# Designing a minibinder for a Burkholderiales thioesterase

The target is a thioesterase superfamily protein from Burkholderiales. Its binding site combines a helix late in the chain and the loop that follows it with an earlier helix-and-loop segment and the N-terminus. The binder is an 89-residue miniprotein.

Target sequence: MDHAPFEHRLRVRYHETDQQGIVYHARYLEYLDVAMTEYLRHLGWDYKSLLAEGCDPSLVRTTLQFLRPAGQDDEISVAVWPSQVGNSSFTLCFRVKASSDGEALLSAEIVYVNFDATNRRSRSLPSAVRDRIRLDIPVSPADAQWTAPDRS

Starting design: GPSLKEEVEEIIKSILEDKDFWERLKEEDEEAAREFRAELRKMLRLLKEDEIDPESALEILELLFKPRSEYKAAQEQYEKVKDKIEKLQ

Predicted structure:
Amino acid sequence: MDHAPFEHRLRVRYHETDQQGIVYHARYLEYLDVAMTEYLRHLGWDYKSLLAEGCDPSLVRTTLQFLRPAGQDDEISVAVWPSQVGNSSFTLCFRVKASSDGEALLSAEIVYVNFDATNRRSRSLPSAVRDRIRLDIPVSPADAQWTAPDRS
Amino acid sequence: GPSLKEEVEEIIKSILEDKDFWERLKEEDEEAAREFRAELRKMLRLLKEDEIDPESALEILELLFKPRSEYKAAQEQYEKVKDKIEKLQ
């Protein structure tokens, strides 16, 4: 990748944590969903314009690695970049880090499909959406993925 | 006559080769200049390799200019290429 990936910043709120002040694991899916939406807006499509292009991404697979807990009032950043795009699908990779020390909190890989709810089937990505995503796919293995350090 | 692919490649090349544009954009926002240049270089490579459709590349080029419309250098550069982009659409 020729430059840093897109990042979305947010602050963990009190209702997003358990009684110990630790972010519920399920809340990360909501953070990632917002980050995905903001990433696509960064590419040029808000939700309304994406639908007008004939693109309604539906999550079909999620892989999460929980590395460190986040607490109430922590500021976190979510890096987002694509790893793959196909005819009707694309895969986004996510890295969540704490703003305080830059340490990784979570890494994720989510597969989305352009879903046609009327016909209950996948449909082709609009060419411009597909190709705009392809533009962001990193060109080297070192740039292709942000995951937890391998402790091998 | 030249193909759509060749026409789009020439537009991107013309932007990349405009040294005055890059110096002026860098003066307004160095990070924005670096990012835009990298995006255009990659788009040109992908277009040459047939990884991006020429029609998509025209649309994407406008999408790449849009967030940079706050920069005077980018506005002026878009005006230089706008008529060629519209002619090809």

All structures and outcomes here are predictions from a structural model, plausible but untested by experiment.

The binder meets the site with its third and fourth helices and the loop between them. Helix 3 lies against target D2, H3, R134 and L135. The loop runs past target R130, D131 and R134, while helix 4 spans from target S127, A128, D131 and R132 across to W45.

## Helices 3 and 4

What happens with E59->K, on the binder's helix 4?

Result: The mutant is predicted to bind better than the starting design. The glutamate sits near target E53, putting like charges together. Lysine forms a salt bridge with E53 and still rests against target A128, so the gain probably comes from turning repulsion into attraction. This mutant becomes the best design so far.

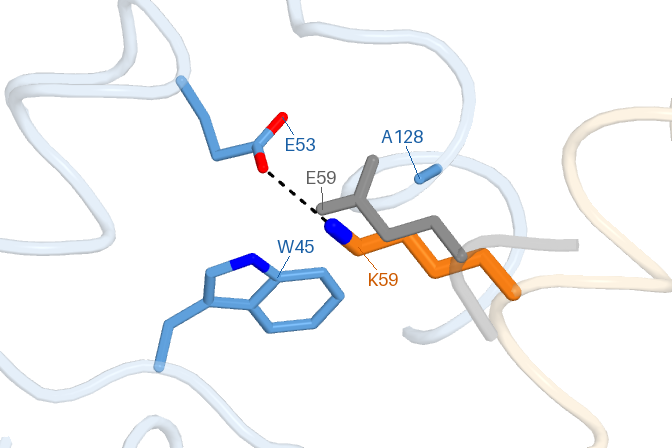
E59->K with target W45, E53 and A128, showing the old side chain in gray, the new one in orange and target residues in blue. Dashes in these pictures mark polar contacts in a single prediction; the text follows the consensus of the predictions, so the two can differ.

How does R41->P, in the binder's helix 3, fare?

Result: It scores below the best design so far and is dropped. Neither residue makes steady contact with the target. Nearby, binder E39 gains a salt bridge to target R132 but also comes close to the like-charged target D136. Proline cannot donate the backbone hydrogen bond a helix needs, so it may distort helix 3.

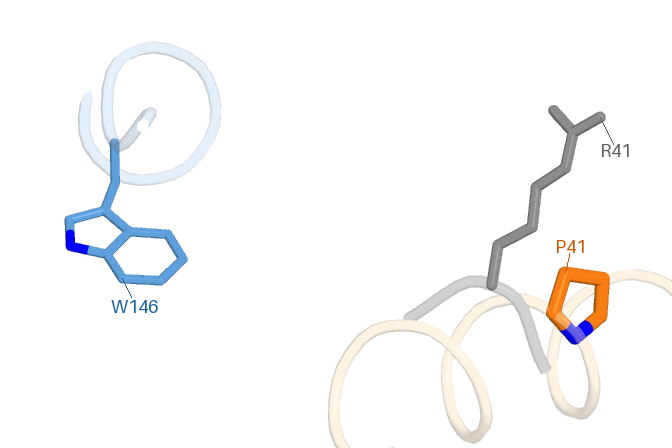
R41->P, shown with target W146.

What does L63->K do on helix 4?

Result: This change is expected to hurt, and leucine stays. Both side chains lie against target W45, and lysine adds a hydrogen bond to the backbone of target G44. That bond apparently does not make up for placing a flexible, charged residue where a compact hydrophobic one meets the tryptophan.

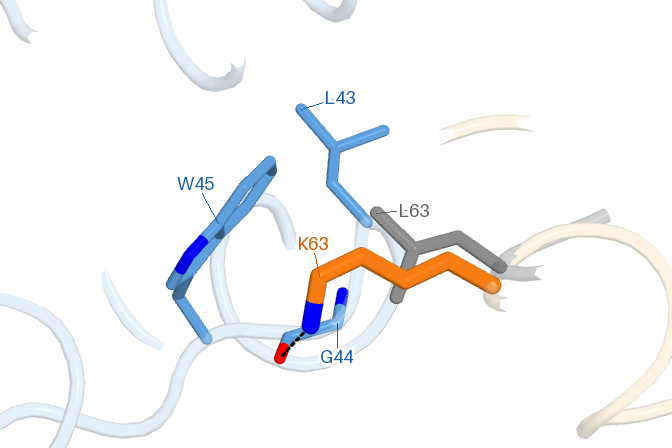
L63->K beside target L43, G44 and W45.

Back on helix 3, what about R41->K?

Result: The mutant scores about level with the best design so far, so arginine is retained. Lysine preserves the positive charge and likewise has no lasting contact with the target. This fits the idea that proline's problem here lies in the backbone.

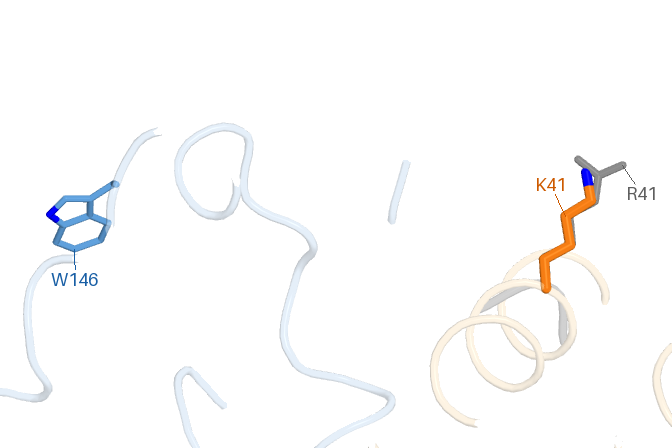
R41->K, shown with target W146.

What follows from L46->A, further along helix 3?

Result: The mutant is expected to be a much weaker binder and is set aside. Leucine nestles against target L135. With alanine, the binder adopts a different pose, in which position 46 meets target Y24. The larger hydrophobic side chain seems to help hold the original arrangement.

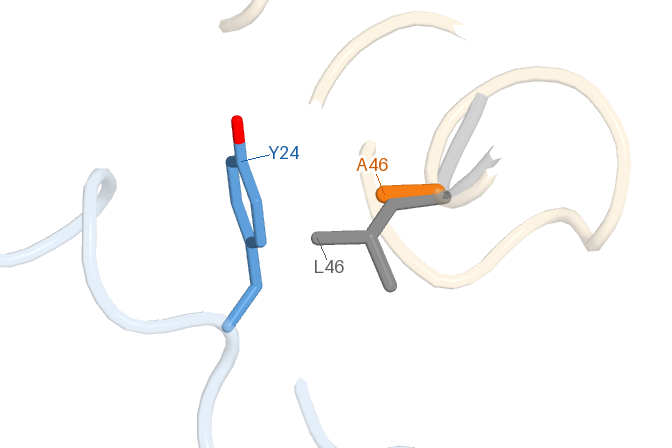
L46->A with target Y24, with the old binder laid onto the new pose.

How does the design respond to K42->L, also on helix 3?

Result: It underperforms by a wide margin in silico, and lysine stays. Binder K42 hydrogen-bonds to the backbone of target L135 and I137 while leaning on L135. Its amino group suits the backbone oxygens exposed where a helix ends. A leucine side chain cannot make those bonds, which may be why the mutant has no reliable placement on the target.

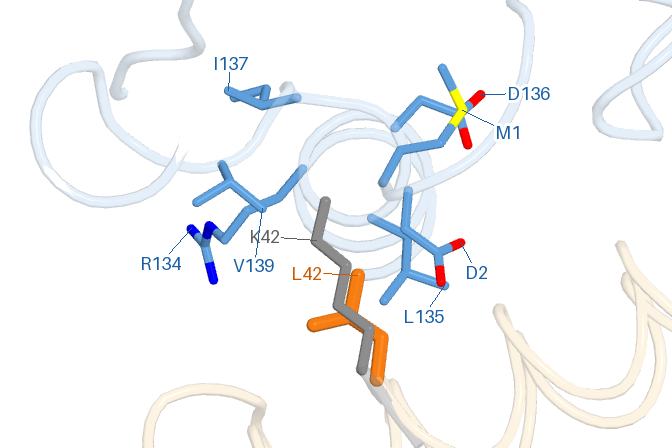
K42->L with target M1, D2, R134, L135, D136, I137 and V139.

What is the effect of E39->Q, a turn earlier on the same helix?

Result: This change is expected to help. In the best design so far, the glutamate contacts target H3, whereas glutamine only grazes target R132 and L135. These contacts do not explain the gain, though shedding a negative charge in the neighbourhood of target D136 could contribute. The best design so far now carries E59->K + E39->Q.

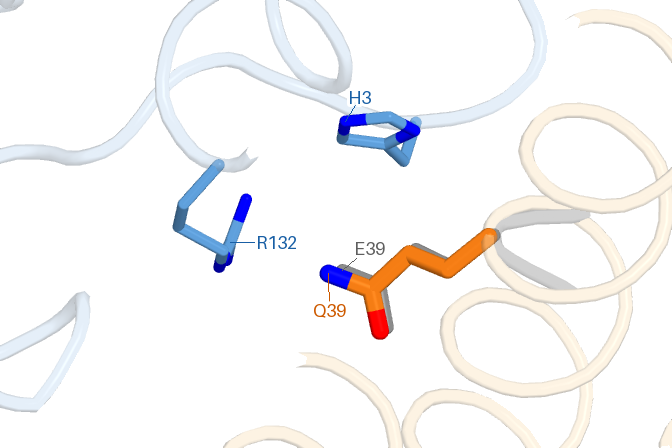
E39->Q with target H3 and R132.

## The connecting loop and helix 3

What does reversing a charge with E51->K do in the binder's loop?

Result: Predicted binding is essentially unchanged, and the change is not kept. The glutamate holds target R134 through a backbone hydrogen bond and a salt bridge. Lysine loses the bridge but preserves the hydrogen bond, suggesting that this charge pair contributes little.

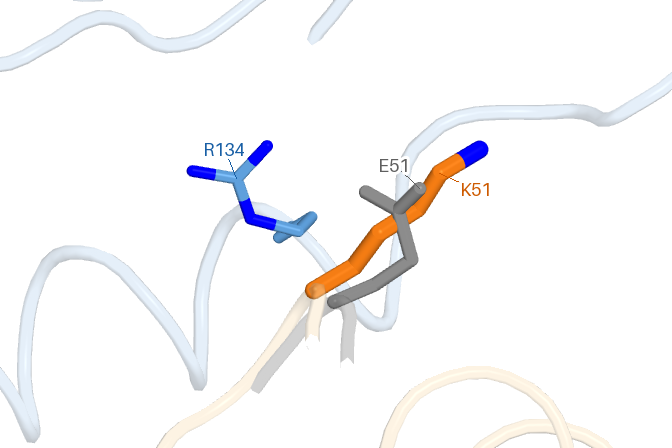
E51->K next to target R134.

How does M43->Y, on the binder's helix 3, compare?

Result: It scores far below the best design so far and is discarded. The methionine only brushes target L135, yet with tyrosine the model cannot place the binder confidently. So light a contact does not account for the loss. A rigid, bulky ring may crowd the interface or disturb the binder's own packing.

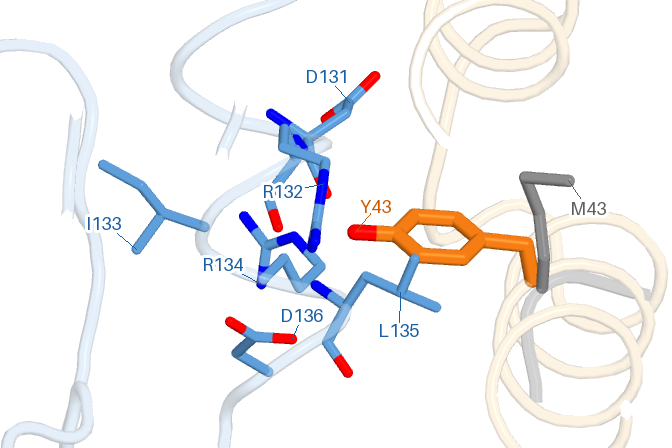
M43->Y laid onto the earlier design's pose, with target D131, R132, I133, R134, L135 and D136.

## Along the face of helix 4

What happens when K59->R exchanges one positive residue for another?

Result: The two designs perform about equally in silico, so lysine remains. Arginine keeps the salt bridge to target E53 and gives up the contact with target A128. Positive charge appears to matter more here than the exact shape of the side chain.

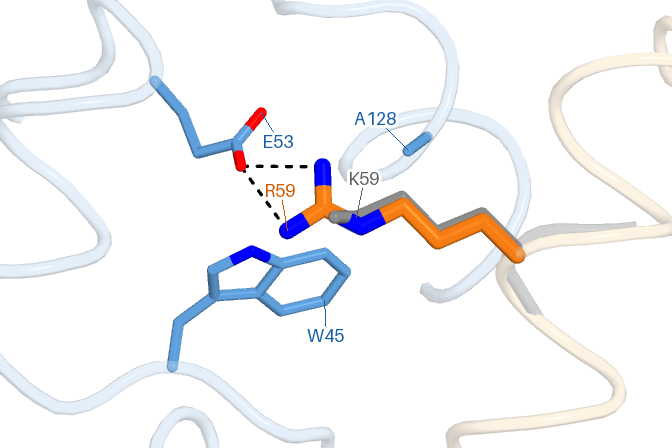
K59->R with target W45, E53 and A128.

What comes of L64->R on this helix?

Result: The mutant is predicted to bind much worse and is not carried forward. Leucine makes a hydrophobic contact with target L135. Arginine loses it and brings its positive charge near target R132. Both effects probably cost the design, and a new hydrogen bond between binder S56 and target S127 does not compensate.

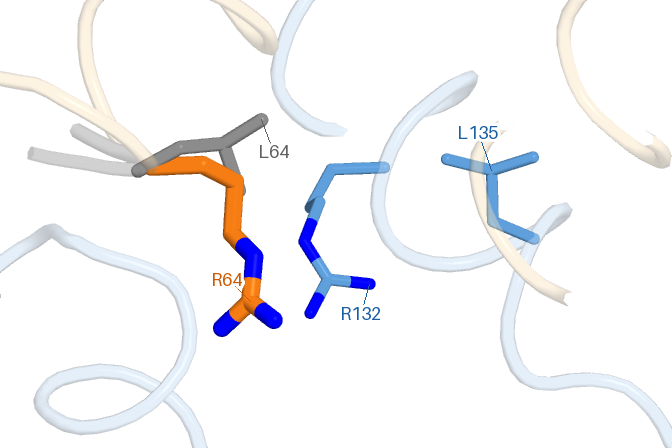
L64->R with target R132 and L135.

And L63->R, one residue earlier?

Result: This change is expected to hurt considerably, so leucine stays. Arginine retains leucine's contact with target W45, hydrogen-bonds to the backbone of target G44 and forms a salt bridge with target E53. However, binder K59 loses its own bridge to E53, so the new pair merely displaces an existing one. With lysine also faring worse here, the likely lesson is that W45 prefers a nonpolar neighbour.

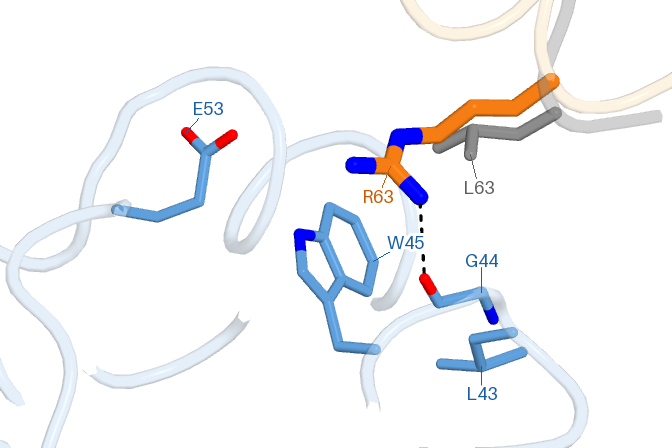
L63->R with target L43, G44, W45 and E53.

How does the hydrophobic swap I60->M turn out?

Result: It falls far below the best design so far and is dropped. Isoleucine sits against target D131 and R132. Methionine touches both and also reaches target L135, so the contacts alone do not explain the decline. Perhaps the stiffer, branched isoleucine fills this space in a way that a flexible chain cannot.

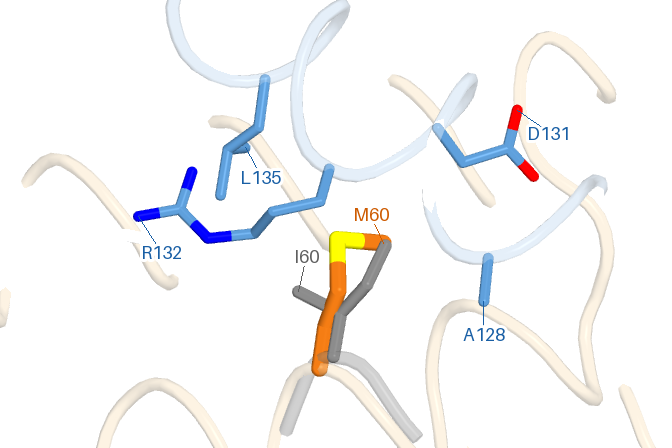
I60->M with target A128, D131, R132 and L135.

## Helices 2 and 3

What does L25->F do in the binder's helix 2?

Result: It is expected to make little difference, and leucine is retained. Neither side chain engages the target consistently. The binder seems able to accommodate a larger hydrophobic residue at this spot away from the interface.

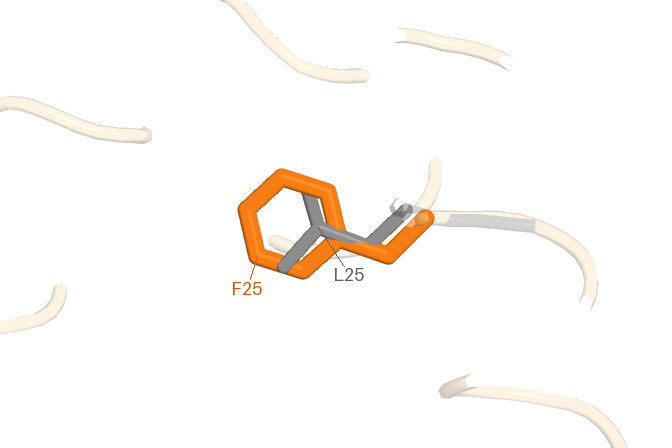
L25->F, with no target residue close enough to be drawn.

What about an aromatic ring on helix 3, with K42->F?

Result: The mutant is expected to be a far weaker binder, and lysine stays. Phenylalanine's side chain cannot reproduce the hydrogen bonds to the backbone of target L135 and I137, and no dependable binding arrangement emerges. Leucine behaves the same way, which suggests that hydrophobic bulk is no substitute for lysine's charged tip.

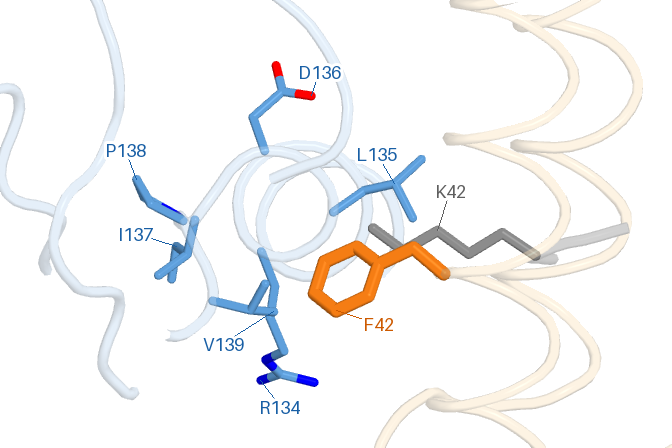
K42->F with target R134, L135, D136, I137, P138 and V139.

## The whole interface

The best design overall carries E59->K + E39->Q. It is predicted to bind far better than the starting design, and its interface is modelled with confidence.

Final design: GPSLKEEVEEIIKSILEDKDFWERLKEEDEEAAREFRAQLRKMLRLLKEDEIDPESALKILELLFKPRSEYKAAQEQYEKVKDKIEKLQ

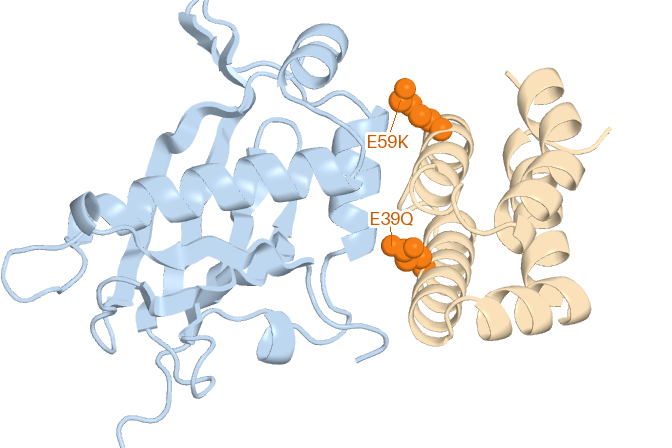
The final complex, with the target in pale blue, the binder in pale orange and the side chains from E59->K + E39->Q as orange spheres.

The predictions favor a binder anchored around target L135. That means lysine at binder position 42 to bond with the backbone of target L135 and I137, leucines at binder positions 46 and 64 against L135, and isoleucine at 60 against target D131 and R132. Binder D53 and S56 add polar contacts around target S127, R130 and D131, though no mutant tests them.

Across the site, the model prefers leucine at binder position 63 beside target W45, and a positive residue at 59, either lysine or arginine, opposite target E53. At binder position 39, neutral glutamine is favored over glutamate. Binder positions 25, 41 and 51 allow some variation.

The predictions argue against proline within helix 3, a small residue at binder position 46, tyrosine at 43, methionine at 60, nonpolar replacements at 42 and positive charges at 63 or 64. Overall, they favor keeping the close hydrophobic fit and the lysine anchor intact while tuning the charges around them.